# Mutational analysis of a nanobody designed against ribosome-binding factor A

The target was ribosome-binding factor A from *Geobacter metallireducens*.

Target sequence: MYKRSDKVAEAIHELVSGLLVKGLKDPRIGFVTITGVKVSDDIRHATIYYTVMGSDEAKKSTLHGLNSSVGFIRKEVSKELRLRFAPELIFKYDESIEYGNRIDQLLKEIGSEEGGND

Starting nanobody, numbered sequentially along the chain: EVQLVESGGGLVQPGGSLRLSCAASGFTFRDYAISWVRQAPGKGLEWVSYINGEIGNTNYADSVKGRFTISRDNSKNTLYLQMNSLRAEDTASYYCARQSTKNVGLDVWGQGTLVTVSS

Computed backbone of the complex, before any changes:
Amino acid sequence: MYKRSDKVAEAIHELVSGLLVKGLKDPRIGFVTITGVKVSDDIRHATIYYTVMGSDEAKKSTLHGLNSSVGFIRKEVSKELRLRFAPELIFKYDESIEYGNRIDQLLKEIGSEEGGND
Amino acid sequence: EVQLVESGGGLVQPGGSLRLSCAASGFTFRDYAISWVRQAPGKGLEWVSYINGEIGNTNYADSVKGRFTISRDNSKNTLYLQMNSLRAEDTASYYCARQSTKNVGLDVWGQGTLVTVSS
């Protein structure tokens, strides 16, 4: 049995990924991949986990750009999911996938099996 | 069917330039971010550059910043990589790859085009 919060999390994941690949206006946002979304049971909070390809400076720059875009992203989430109250969005870097400039994990996701730990 | 096809690779002298193209078909090109990724002989994959779909913000690996320029023409469904000041270490097969909107990573890849930088 799937919770409503899990279905909302899946929808936010897809929507936010789409906004990012299509593009946001803030040029500080680099190559971002959404790795997961967790939504609270009351659907008031969503944590959006992400990783960034590139240097530490790209990571820092991207965080600033994502934070300044939260209002726009939250509005799009509310509109597209037809929510009366959009959840508060928090972007959190996903430390578990960091390989610096390596993209092996991200590139092998499609059709992947359990490739282990790297 | 969803396809990406690279072209423009070849042999070039150090310090020279090449322009790679990537033709997209079977999907709404302007809605997707695309990357260039390269693989030097006997090495792993190295991400090179990224451009998002409609806004066109770009990002580059430190190893190519200032020398390579990614661009796209959404009316022609074509992605480009202008490579200037080429070095021997730029020798690789170059792939264009589309960023997934459903899964982590790049979900559609071209066949690659070989760039050899040699005197």

All structures and binding effects described here, however plausible, were computed and not measured.

## 1. Y32F, A33V and Y50R

Introducing Y32F, A33V and Y50R into the starting design, the first baseline, sharply decreased predicted affinity. In CDR1, Y32 had grazed target V21, while A33 had packed against that valine and shared a backbone hydrogen bond with it. Y50, in CDR2, had rested on target F31. The variant could not be placed reliably. Crowding at position 33 or a charge beside the phenylalanine may have been responsible.

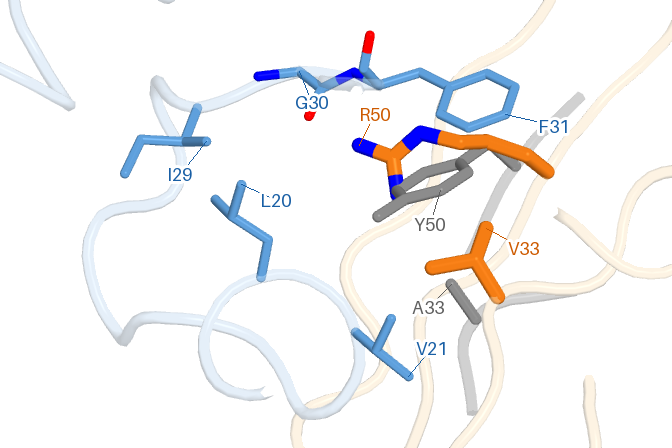
Y50R and A33V near target V21, G30 and F31, with old side chains in gray, new ones in orange and target residues in blue. Only one of the repeated predictions is pictured each time, with dashes for its possible hydrogen bonds; the text goes by what most predictions agree on, which may be fewer bonds.

## 2. A33W, N57V and V104T

Predicted affinity decreased with A33W, N57V and V104T. In the baseline, N57 of CDR2 hydrogen-bonded to the target backbone at L24 and D26, and V104 of CDR3 lay against target T33, T35 and L106. No dependable pose emerged. Valine cannot form asparagine's side-chain hydrogen bonds, tryptophan is far bulkier than alanine, and threonine adds polarity, so any of the mutations could have contributed.

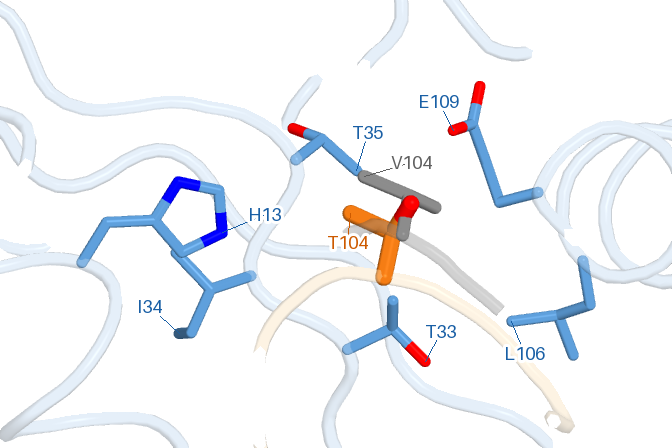
V104T beside target T33, T35 and L106.

## 3. A33L, E54Y and N103T

Combining A33L, E54Y and N103T decreased predicted affinity. E54, in CDR2, had engaged target K22 through packing and a backbone hydrogen bond, whereas N103, in CDR3, had no persistent partner. The new binding geometry was uncertain. Another setback involving a larger residue 33 suggested limited room beside target V21, although that position was never mutated alone.

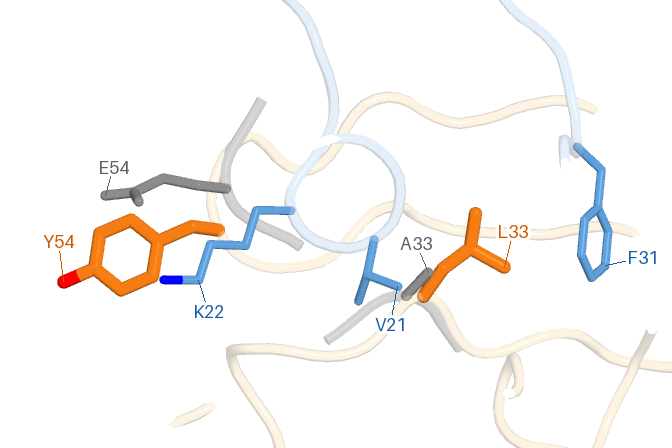
A33L and E54Y with target V21, K22 and F31.

## 4. D31P

The single CDR1 mutation D31P decreased predicted affinity. D31 had formed a salt bridge with target K22, which proline cannot reproduce. Proline also restricts the backbone, and without a trustworthy model of the complex, loss of charge could not be distinguished from distortion of the loop.

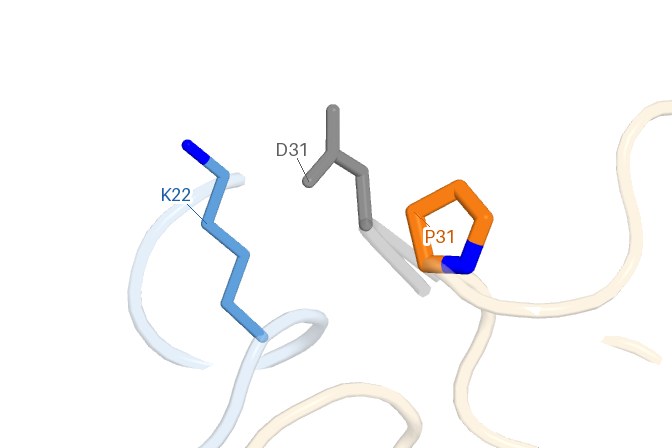
D31P next to target K22.

## 5. G53D

G53D, in CDR2, produced a large decrease in predicted affinity. The glycine backbone had hydrogen-bonded to the backbone of target V21 and K22. The variant found no convincing pose, plausibly because so close an approach left little space for a side chain, particularly a charged one.

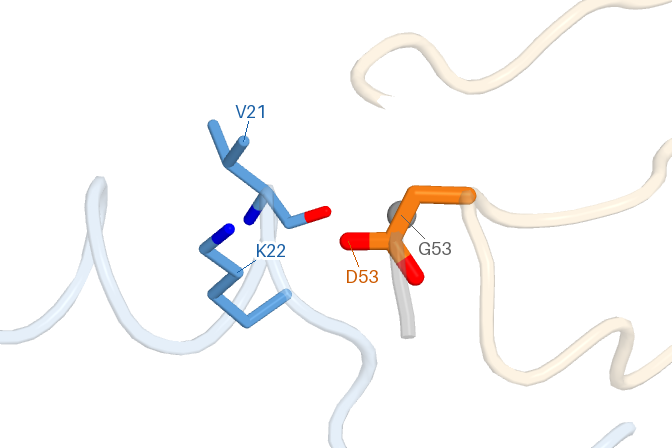
G53D alongside target V21 and K22.

## 6. I55F

With I55F in CDR2, predicted affinity was essentially unchanged. Like isoleucine, phenylalanine packed against target G23, L24 and K25, but the backbone hydrogen bond to target K22 disappeared, as did some packing by binder N52, V104 and W109. The site appeared to accept a larger hydrophobic group without net benefit, and the mutation was not kept.

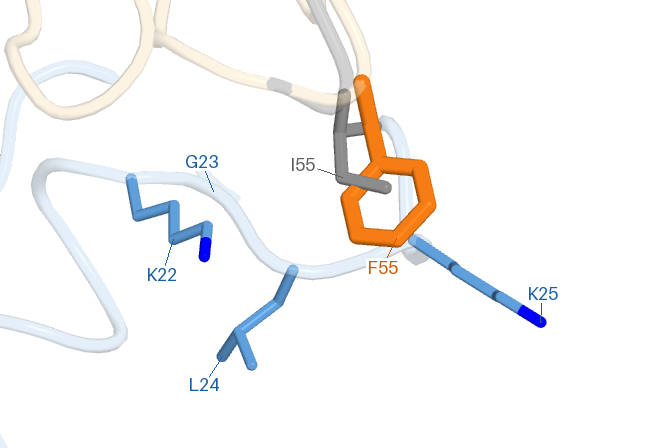
I55F at the target segment from K22 to K25.

## 7. G105D

A decrease in predicted affinity followed G105D in CDR3. The glycine had only brushed target T33 and L106, and the variant's placement was unresolved, so contacts offered little explanation. The loop may have depended on glycine's small size or conformational freedom.

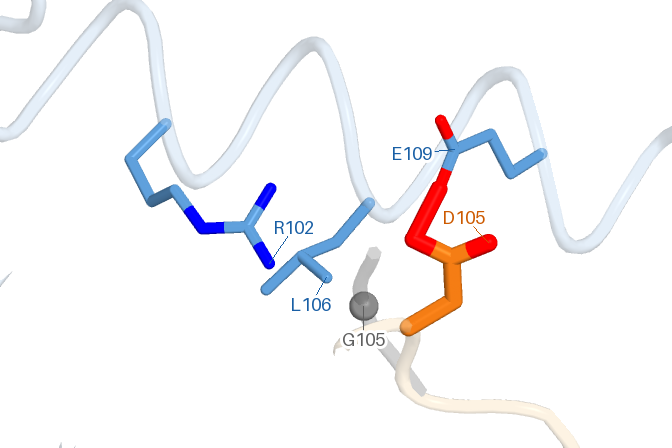
G105D near target R102, L106 and E109.

## 8. G56S

G56S, in CDR2, increased predicted affinity. Where glycine had made no lasting contact, serine hydrogen-bonded to the backbone of target L24. Its neighbors adjusted: N57 exchanged its bond to the backbone of target L24 for one to I29, and I55 stopped packing against target G23 and L24. A small hydroxyl-bearing side chain probably suited the accessible backbone of this target loop. The variant became the baseline.

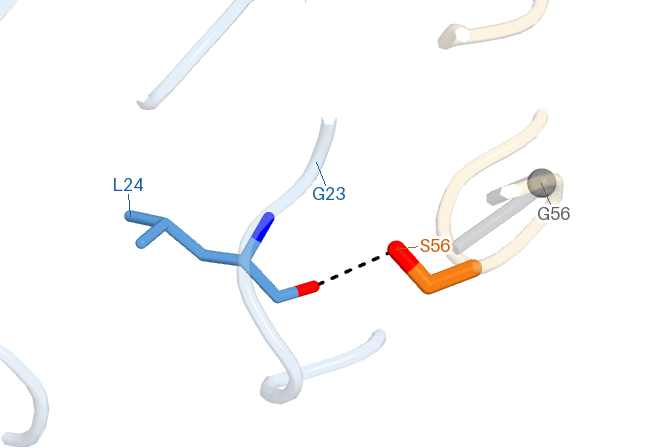
G56S beside target G23 and L24.

## 9. T101R, N103D and L106F

Together, the CDR3 mutations T101R, N103D and L106F greatly increased predicted affinity. T101 had packed against target S17 and V21, and arginine now lay against G18 and V21. Binder L106 had by this stage only skimmed the target, whereas phenylalanine packed against target F31 and I103. Binder residue 103 had no stable contact in either form.

Elsewhere, binder Y32 settled onto target V21, N52 lost its packing against target K22, and N57 switched its hydrogen bonding from the backbone of target D26 and I29 to that of P27. Fuller coverage of a hydrophobic patch by the new ring was a plausible explanation, but no mutation's contribution was isolated. All three joined G56S in the baseline.

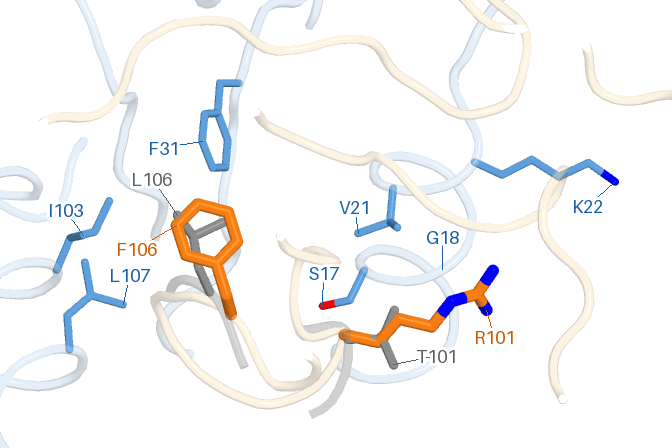
T101R and L106F among target G18, V21, F31 and I103.

## 10. E54Y

When E54Y was made alone, predicted affinity decreased steeply. Tyrosine preserved both the backbone hydrogen bond and the packing with target K22. Binder D31 gained packing on that lysine, while Y32 lost its contact with target V21. These modest changes hardly explained so large an effect. Glutamate's charge may have been favorable near the lysine, although no salt bridge between them was modelled.

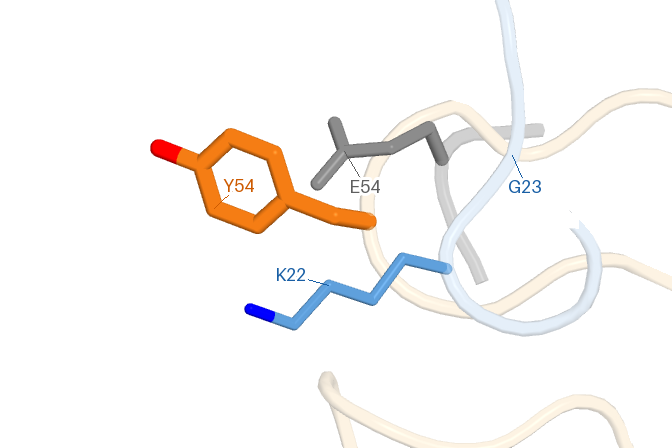
E54Y next to target K22 and G23.

## 11. V104D

V104D decreased predicted affinity. Valine had packed against target T33, T35 and L106, but aspartate retained only T33, and binder Y50 also lost its packing on target G30. A carboxylate is costly to remove from water and was probably a poor match for the leucine and the threonine methyl groups.

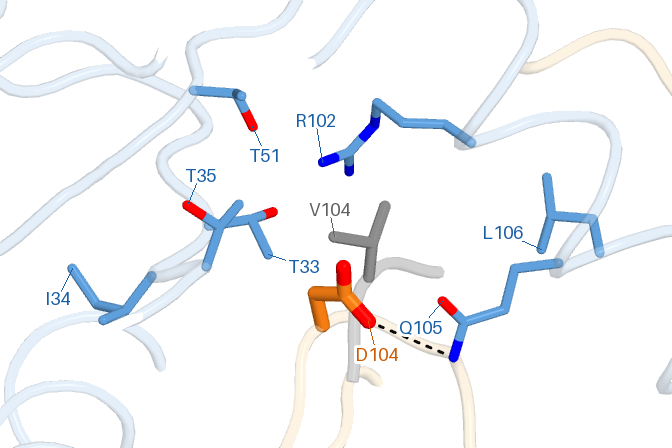
V104D with target T33, T35 and L106.

## 12. E54G

Predicted affinity decreased greatly with E54G. Glycine kept the backbone hydrogen bond to target K22 but no longer packed against it. At target V21, the packing of binder Y32 and the backbone bond of A33 were lost, while binder N57 changed partners and N59 gained contact with target G30. Since neither tyrosine nor glycine could replace glutamate, its acidic side chain seemed to matter beyond the backbone bond.

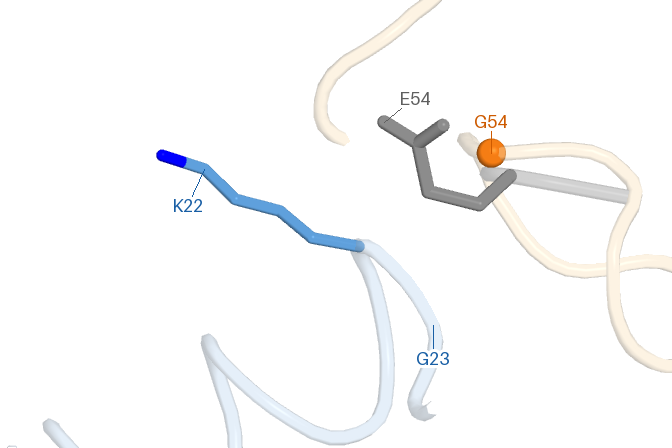
E54G near target K22 and G23.

## 13. N57D, K102Q and G105I

The combination of N57D, K102Q and G105I brought a large decrease in predicted affinity. N57 had bonded to the backbone of target P27 and packed against I29 and G30, whereas binder K102 and G105 made only glancing contact with target H13 and L106, respectively. No reliable complex was obtained. Aspartate's side chain cannot donate a hydrogen bond to a backbone carbonyl, which offered one explanation, and the loss of glycine at 105 offered another.

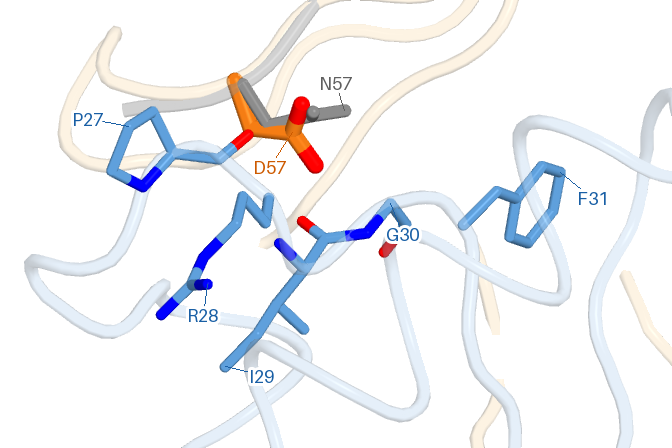
N57D near target P27, I29 and G30, with the variant superimposed on the baseline pose.

## 14. S35D, N52D and V104I

With S35D, N52D and V104I, predicted affinity decreased sharply. S35, in CDR1, had lightly touched target F31, and N52, in CDR2, had packed against target G23. The variant's orientation remained uncertain. The new carboxylates may have been unfavorable beside these uncharged residues, or isoleucine may have crowded the site that valine occupied at target T33, T35 and L106.

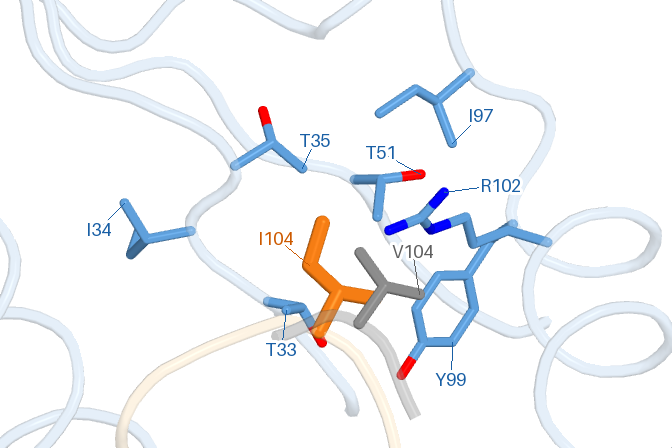
V104I near target T33 and T35, with the variant overlaid on the baseline pose.

## 15. D31M, Y32N and Y50G

D31M, Y32N and Y50G together strongly decreased predicted affinity. Methionine packed against target K22 in place of the salt bridge, and asparagine scarcely reached target V21, where tyrosine had packed. Y50 had hydrogen-bonded to the backbone of target G30 and covered G30 and F31, but glycine kept only a faint contact with F31. The nanobody shifted, gaining contacts through A33 and I55 but losing the hydrogen bonds of A33, S56 and N57. The effects of removing the charge and the rings could not be separated.

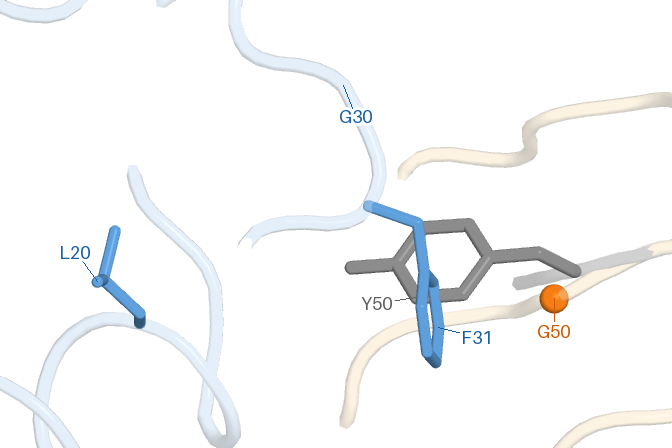
Y50G beside target L20, G30 and F31.

## 16. D31G, N52R and R101F

A large decrease in predicted affinity accompanied D31G, N52R and R101F. Glycine gave up the salt bridge to target K22. Whereas N52 had rested on target G23, arginine hydrogen-bonded to the backbone of target L20, L24 and I29. F101 packed against target S17 and V21 instead of G18 and V21. The pose moved, with binder A33 losing its hold on target V21 and W47 its packing on target F31. The new hydrogen bonds apparently did not compensate for the displaced interactions.

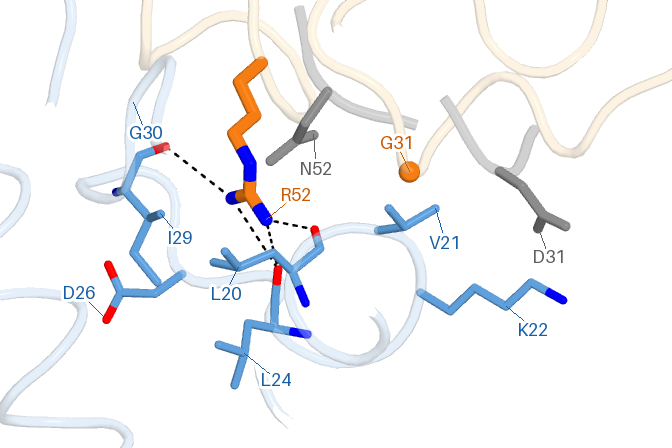
N52R and D31G among target L20, K22, L24 and I29.

## Final design and interface preferences

The best design came from trial 9 and carried G56S, T101R, N103D and L106F. Its predicted affinity was far higher than that of the starting nanobody, and its interface was modelled with moderate confidence.

Final sequence: EVQLVESGGGLVQPGGSLRLSCAASGFTFRDYAISWVRQAPGKGLEWVSYINGEISNTNYADSVKGRFTISRDNSKNTLYLQMNSLRAEDTASYYCARQSRKDVGFDVWGQGTLVTVSS

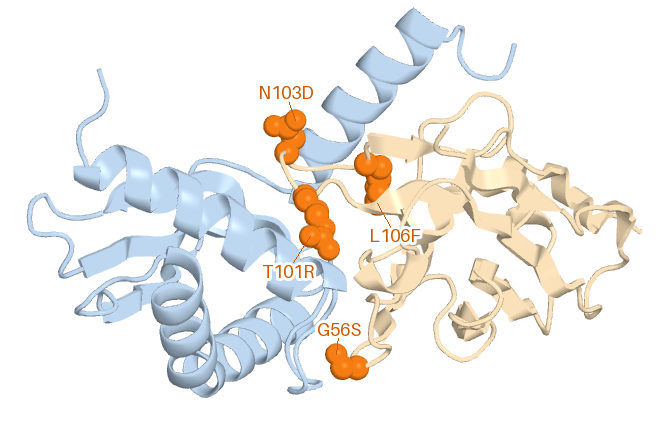
The final complex, with the target in pale blue, the binder in pale orange and the mutated side chains as orange spheres.

Around target V21 and K22, the predictions favored small binder residues at 33 and 53, which formed backbone hydrogen bonds, and acidic residues at 31 and 54. Along the adjoining target loop, they favored neutral hydrogen-bond donors, namely serine at 56 and, less certainly, asparagine at 57.

The surface around target F31, T33 and the helix bearing I103, L106 and L107 was best matched by aromatic or aliphatic groups: binder W47, Y50, V104 and F106, supported by framework L45 and W109. Binder Q99 spanned target V21 and F31 and hydrogen-bonded to V32 and T33, although it was never varied. The evidence for R101, D103 and F106 applied only to the set.

The predictions disfavored replacing binder E54, placing proline at 31, or introducing aspartate at 53, 104 or 105. On the weaker evidence of combined mutations, they also argued against enlarging A33 or removing the aromatic ring at 50.